Scientist: The target is an HPt domain-containing protein from a Leptospiraceae bacterium: MQPDEPLNYSAITELADGDVAFLKEFIESMQTTLTDFDRDFRMHLLERNTEKLRAMVHNMKPTLEGFGMHSLTEHIRTARELAHAAHCDERQLRSSADDVRRAIAELKGYLRVKADGLP

The starting nanobody, numbered sequentially along its chain: QVKLEESGGGSVQTGGSLRLTCAASGRTFVLRTMGWFRQAPGKEREFVSGINLLSGSKGYADSVKGRFTISRDNAKNTVDLQMNSLKPEDTAIYYCAAALNFYSLSRESHWRYWGQGTQVTVSS

The two are predicted to dock like this:
Amino acid sequence: MQPDEPLNYSAITELADGDVAFLKEFIESMQTTLTDFDRDFRMHLLERNTEKLRAMVHNMKPTLEGFGMHSLTEHIRTARELAHAAHCDERQLRSSADDVRRAIAELKGYLRVKADGLP
Amino acid sequence: QVKLEESGGGSVQTGGSLRLTCAASGRTFVLRTMGWFRQAPGKEREFVSGINLLSGSKGYADSVKGRFTISRDNAKNTVDLQMNSLKPEDTAIYYCAAALNFYSLSRESHWRYWGQGTQVTVSS
């Protein structure tokens, strides 16, 4: 059954292949990366630093695509389009950054519940 | 688990060269990047060079560009740092590091695994 998951958790458990300690490590690494990404993405977005945005998204792409983070990916795309626009309202940038933050919060909460369920 | 082991450190005179190697063992297929940091006495640890294990893209600190070259061998799970035109300022403990998830090579918090370090000393 394909549930309404904010990411593909089975892809993560497949990497761990039954190694619970590694699974916990991987989830912690992902949590840290998402927290830092949220902060840096918002900063560069509001500065309209499109080169930094491109670089960080490029490097994040294997995580976004490999673990099915579709909602976050779409919000990132929308935010970057606004940053490239010739006439972009600061309010729109902030709202888009908030959408990215909410998508990240959902991912982090989901992962926390999964990690709490591990022995 | 992933373990990293550095080799190739030592002493050379200014202008000399050294080649560092980092060997990864364990669940290496999960790694996204490997790289090098260094720490001189009394200073904070700083990024030197890193390589994206999927794309092959490389990054270098400004202080080493043109003098250091990072390379990888995915079959052997090793990453090398060729250090040429060495200066006394390059004297430091060099640490291999690896990351599971990252969006920036220079963000130290992304680097989950660290080696024990190898000393590089460049004399005048």

Colleague: Every structure and binding effect here is a model's prediction, plausible perhaps, but not measured.

Scientist: What do R to S at position 107 and Y to Q at position 113, both in the nanobody's CDR3, do?

Colleague: They are predicted to be deleterious. Neither version docks reliably, so contacts offer no explanation. The starting sequence remains the working design.

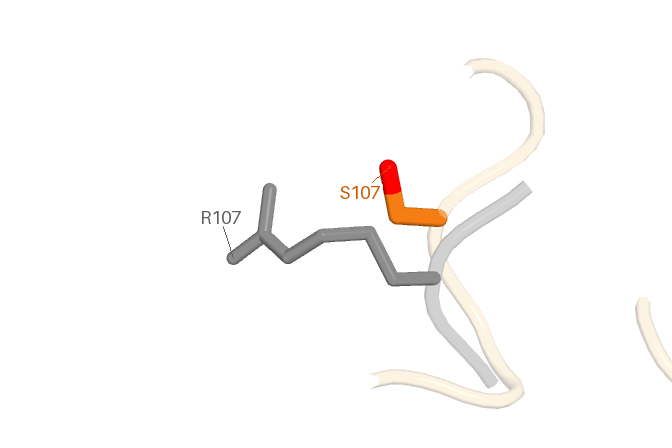
R to S at position 107, with the old binder overlaid on the new pose and no target residue near enough to draw; close-ups show old side chains gray, new ones orange and target residues blue. Here and below, any dashes link polar atoms that lie close in one sampled model; a bond that most other predictions lack is treated as absent in the text.

Scientist: And V to S at position 30 in CDR1, with L to F at position 100?

Colleague: The modelled interaction gets stronger, and a credible pose appears. S30 touches target L15 and F22, while F100 lies against target F22, F26 and S29, a partly aromatic patch suited to hydrophobic side chains. Both carry forward, though their contributions can't be separated.

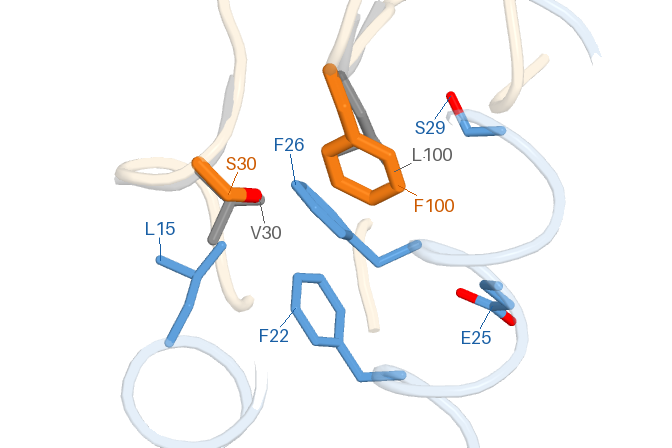
V to S at position 30 and L to F at position 100, near target L15, F22 and F26.

Scientist: What about F to R at position 102 with H to Q at position 110?

Colleague: The predicted effect is negative. F102 rests against target N59 and H110 against target T33, but the mutant has no dependable pose. Either mutation could be responsible, and neither is kept.

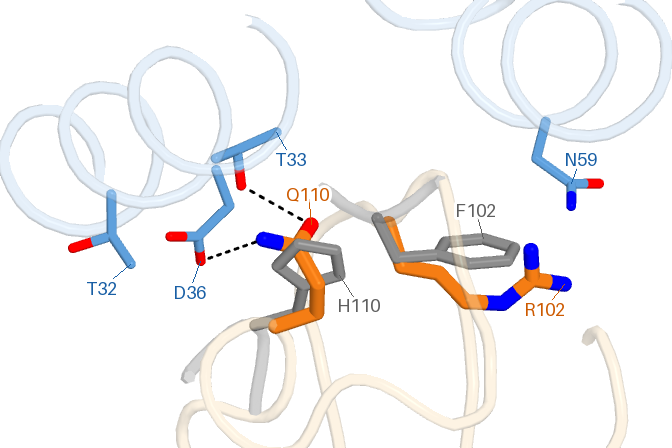
F to R at position 102 and H to Q at position 110, near target T33, D36 and N59.

Scientist: Suppose the only mutation is F to L at position 102?

Colleague: That is predicted to be neutral. Leucine just grazes target T33, N59 and M60. Elsewhere, a hydrogen bond to target D36 passes from binder S109 to H110, and other gains and losses may offset each other. F102 stays.

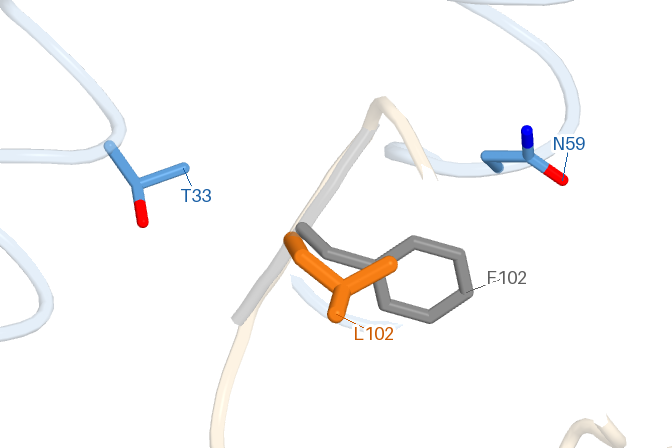
F to L at position 102, beside target T33 and N59.

Scientist: How about H to T at position 110 and R to L at position 112?

Colleague: The modelled interface deteriorates, so both are dropped. The pose becomes uncertain, possibly because leucine cannot replace R112's salt bridge with target E28, although the threonine may also matter.

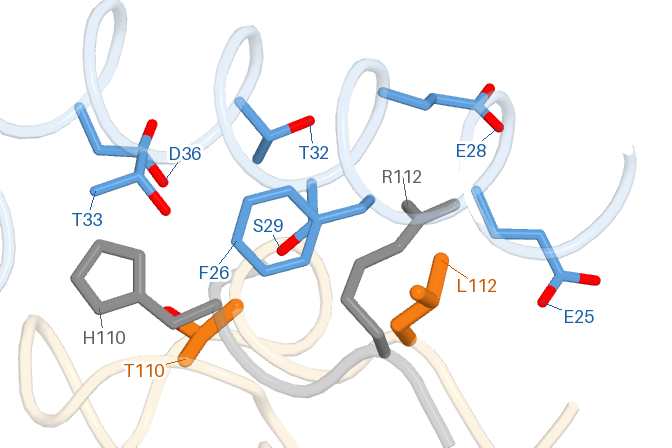
H to T at position 110 and R to L at position 112, near target E28, S29 and T33.

Scientist: Y to R at position 103, together with S to V at position 109?

Colleague: A predicted loss, and the working design stands. Y103 lies among target T33, F37, M56 and M60 and hydrogen-bonds to D40, while S109 bonds to target D36. The mutant's placement is unreliable. Arginine probably suits those nonpolar neighbours poorly, and valine lacks serine's hydroxyl.

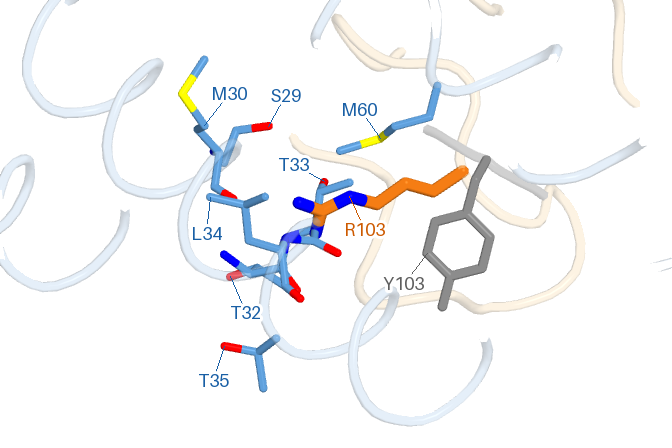
Y to R at position 103, overlaid on the earlier pose, near target M30, T33 and M60.

Scientist: What happens with F to L at position 29 and F to N at position 100?

Colleague: The modelled interaction gets much weaker, with no convincing pose, so neither stays. F29 had touched target L15, and F100 had covered target F22 and F26. Small, polar asparagine is plausibly a poor partner for those rings, but it isn't tested alone.

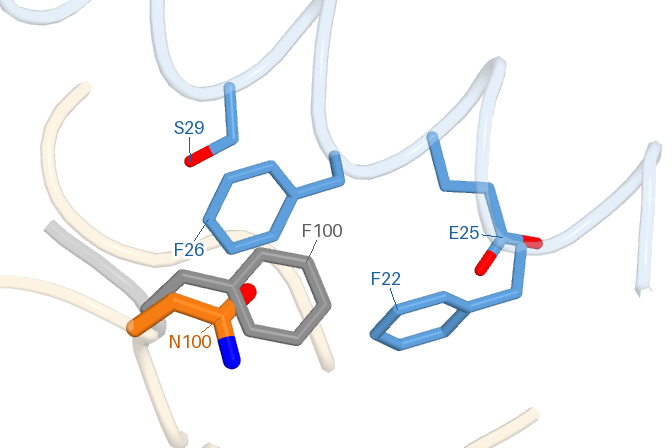
F to N at position 100, overlaid on the earlier pose, near target F22 and F26.

Scientist: And F to N at position 102 with R to D at position 112?

Colleague: The predicted effect is strongly negative, and both are discarded. No reliable pose preserves F102's contact with target N59 or R112's salt bridge. Aspartate near target E25 and E28 could turn attraction into repulsion.

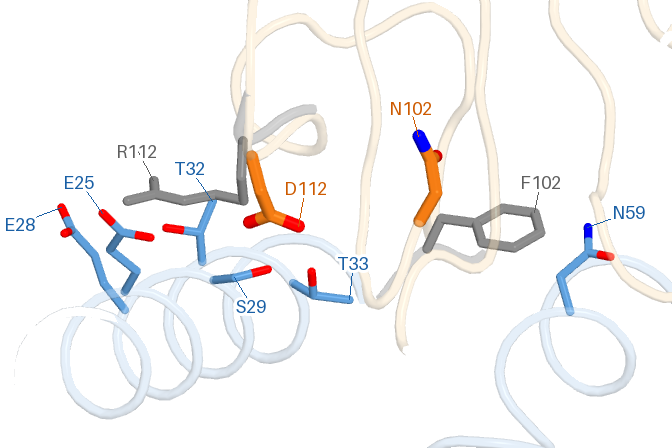
F to N at position 102 and R to D at position 112, overlaid on the earlier pose, near target E25, E28 and N59.

Scientist: What of F to A at position 29 and F to W at position 100?

Colleague: The modelled interaction hardly changes. Alanine gives up target L15, while tryptophan keeps phenylalanine's partners and also reaches target E25. The effects may cancel, and the working design is unchanged.

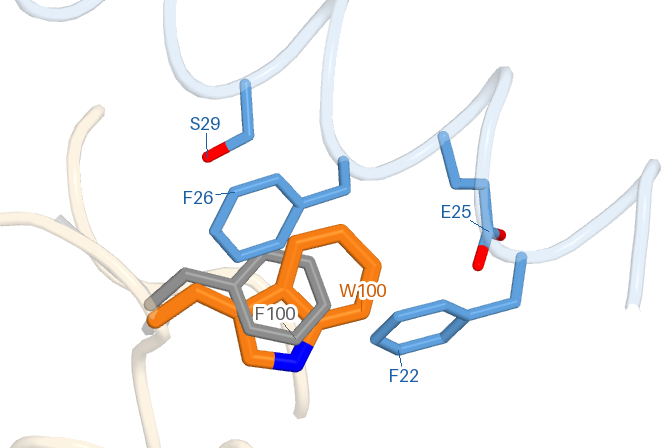
F to W at position 100, beside target F22, E25, F26 and S29.

Scientist: How do F to Y at position 29 and S to I at position 30 fare?

Colleague: They bring a predicted gain, and both are adopted. Y29 still touches target L15 and adds a hydrogen bond to its backbone, while I30 meets target L15 and F22 as serine did. Binder N101 also reaches target M30, and H110 bonds to target D36, so the credit is hard to assign.

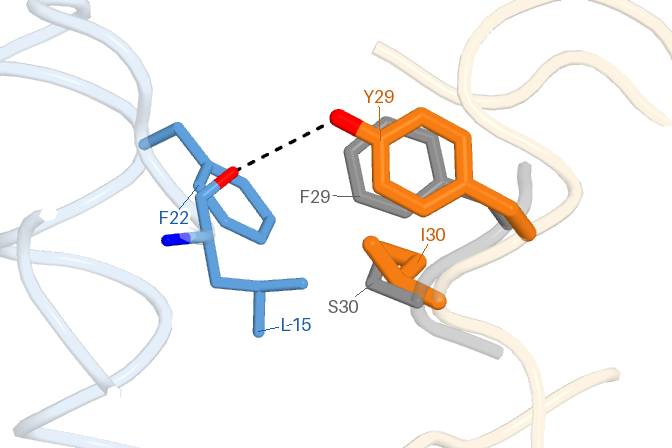
F to Y at position 29 and S to I at position 30, beside target L15 and F22.

Scientist: What does H to Q at position 110 do alone?

Colleague: It is predicted to be beneficial and joins the working design. The contacts don't explain why: histidine's hydrogen bond to target D36 goes, glutamine merely brushes target T33, and binder Y103 loses its bond to the target's F37 backbone.

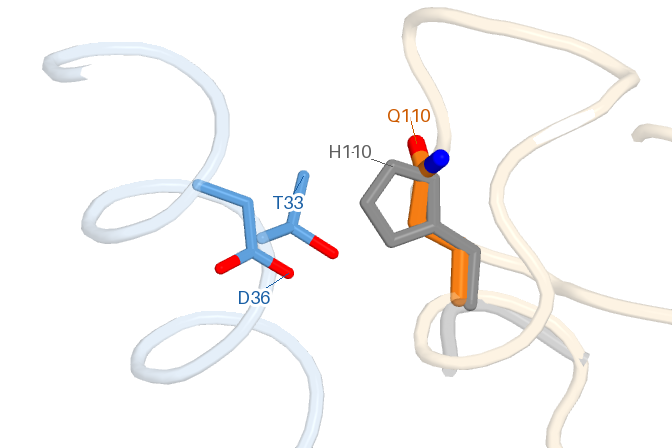
H to Q at position 110, near target T33 and D36.

Scientist: Next, N to D at position 52 in CDR2, with F to L at position 100?

Colleague: The modelled interface improves, so both stay. Position 52 loses its hydrogen bond to target N59, but binder R32 now bonds to that residue's backbone. L100 retains target F26 and S29 and adds E25, suggesting a ring is unnecessary there. Binder R27 and Y29 lose their bonds to target L15, so the reason for the gain is unclear.

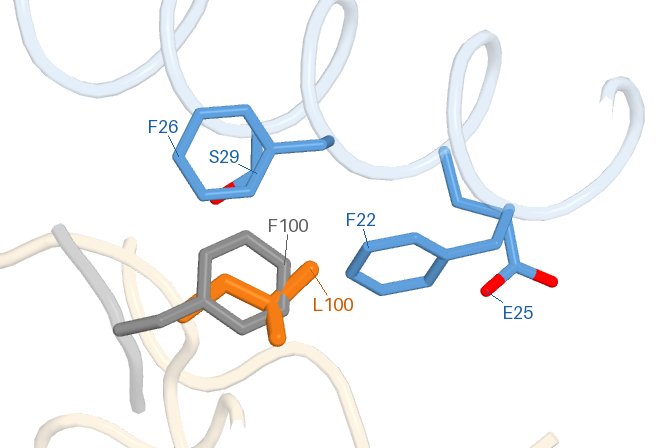
F to L at position 100, near target F22, E25, F26 and S29.

Scientist: And L to S at position 54 with W to Y at position 111?

Colleague: The predicted effect is negligible, and neither is adopted. Serine loses L54's contact with target P62, which therefore seems dispensable. Neither aromatic residue at 111 consistently touches the target.

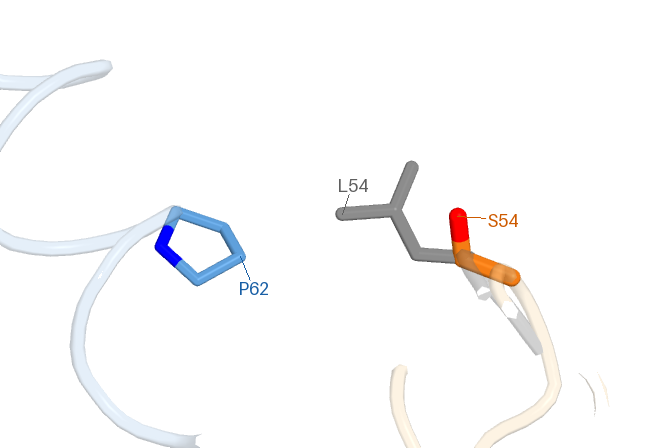
L to S at position 54, near target P62.

Scientist: What about I to S at position 30 and N to L at position 101?

Colleague: The modelled interaction strengthens, and both carry forward. Either residue at 30 touches target F22. Leucine gives up N101's hydrogen bond to target S29 but keeps F26 and T33 and extends to M30 and T63. Better nonpolar packing may help, although binder R27 also regains its bond to target L15.

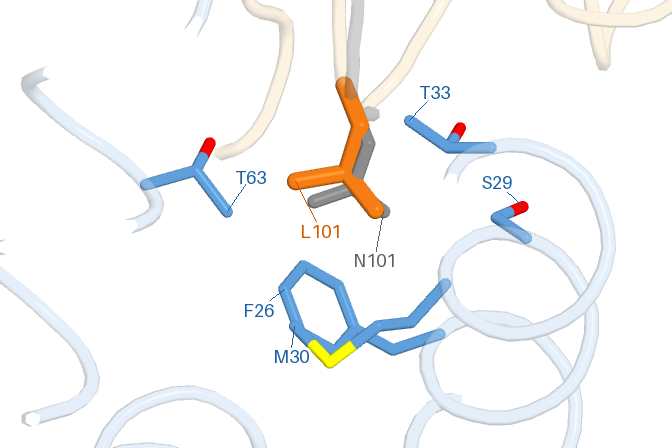
N to L at position 101, among target F26, S29, M30, T33 and T63.

Scientist: And F to L at position 102 in this background?

Colleague: It is predicted to be neutral, so F102 remains. Both side chains touch target N59, and binder Y103 loses a bond to the target's D36 backbone at no evident cost.

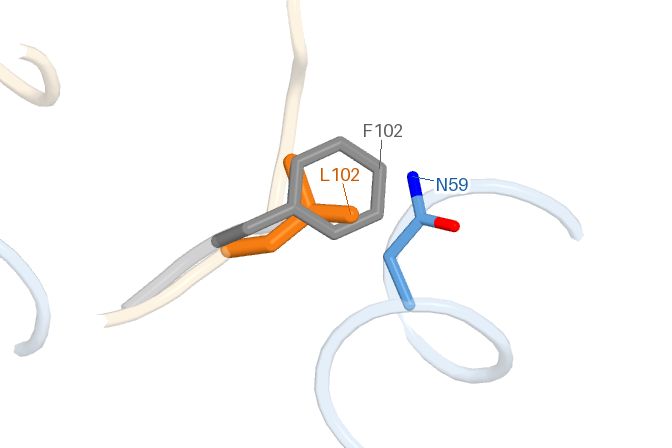
F to L at position 102, beside target N59.

Scientist: Which design is best overall?

Colleague: The one that introduces L101, with a confidently modelled interface and a large predicted gain over the start: QVKLEESGGGSVQTGGSLRLTCAASGRTYSLRTMGWFRQAPGKEREFVSGIDLLSGSKGYADSVKGRFTISRDNAKNTVDLQMNSLKPEDTAIYYCAAALLFYSLSRESQWRYWGQGTQVTVSS

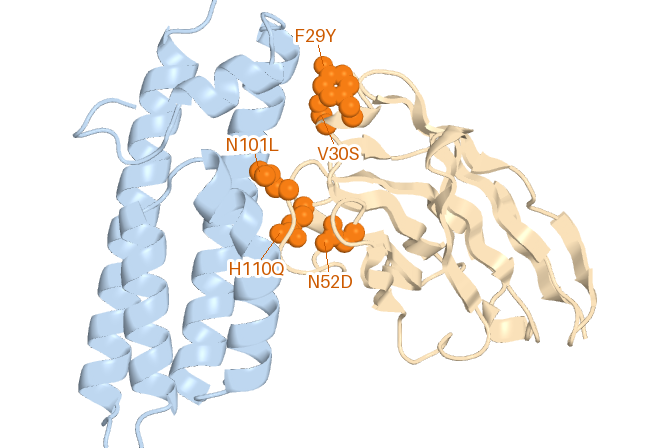
The final complex, with the target pale blue, the binder pale orange and side chains that differ from the start as orange spheres.

Scientist: So what does this target want from a binder?

Colleague: The predictions favor a hydrophobic CDR3 core: leucines at 100 and 101 against target F22, F26 and M30, phenylalanine or leucine at 102, and tyrosine at 103, contacting target F37, M56 and M60 while bonding to D40.

Around it, they favor partners for the target's acidic residues: binder R27 for D19, R107 for D40, S109 for D36, R112 for E28 and Y113 for E25. Glutamine is preferred to histidine at 110, while positions 30 and 54 appear tolerant.

They argue against strongly polar or charged residues at 100, 102 and 103, and against losing the positive charge at 112, though each warning rests on paired mutations.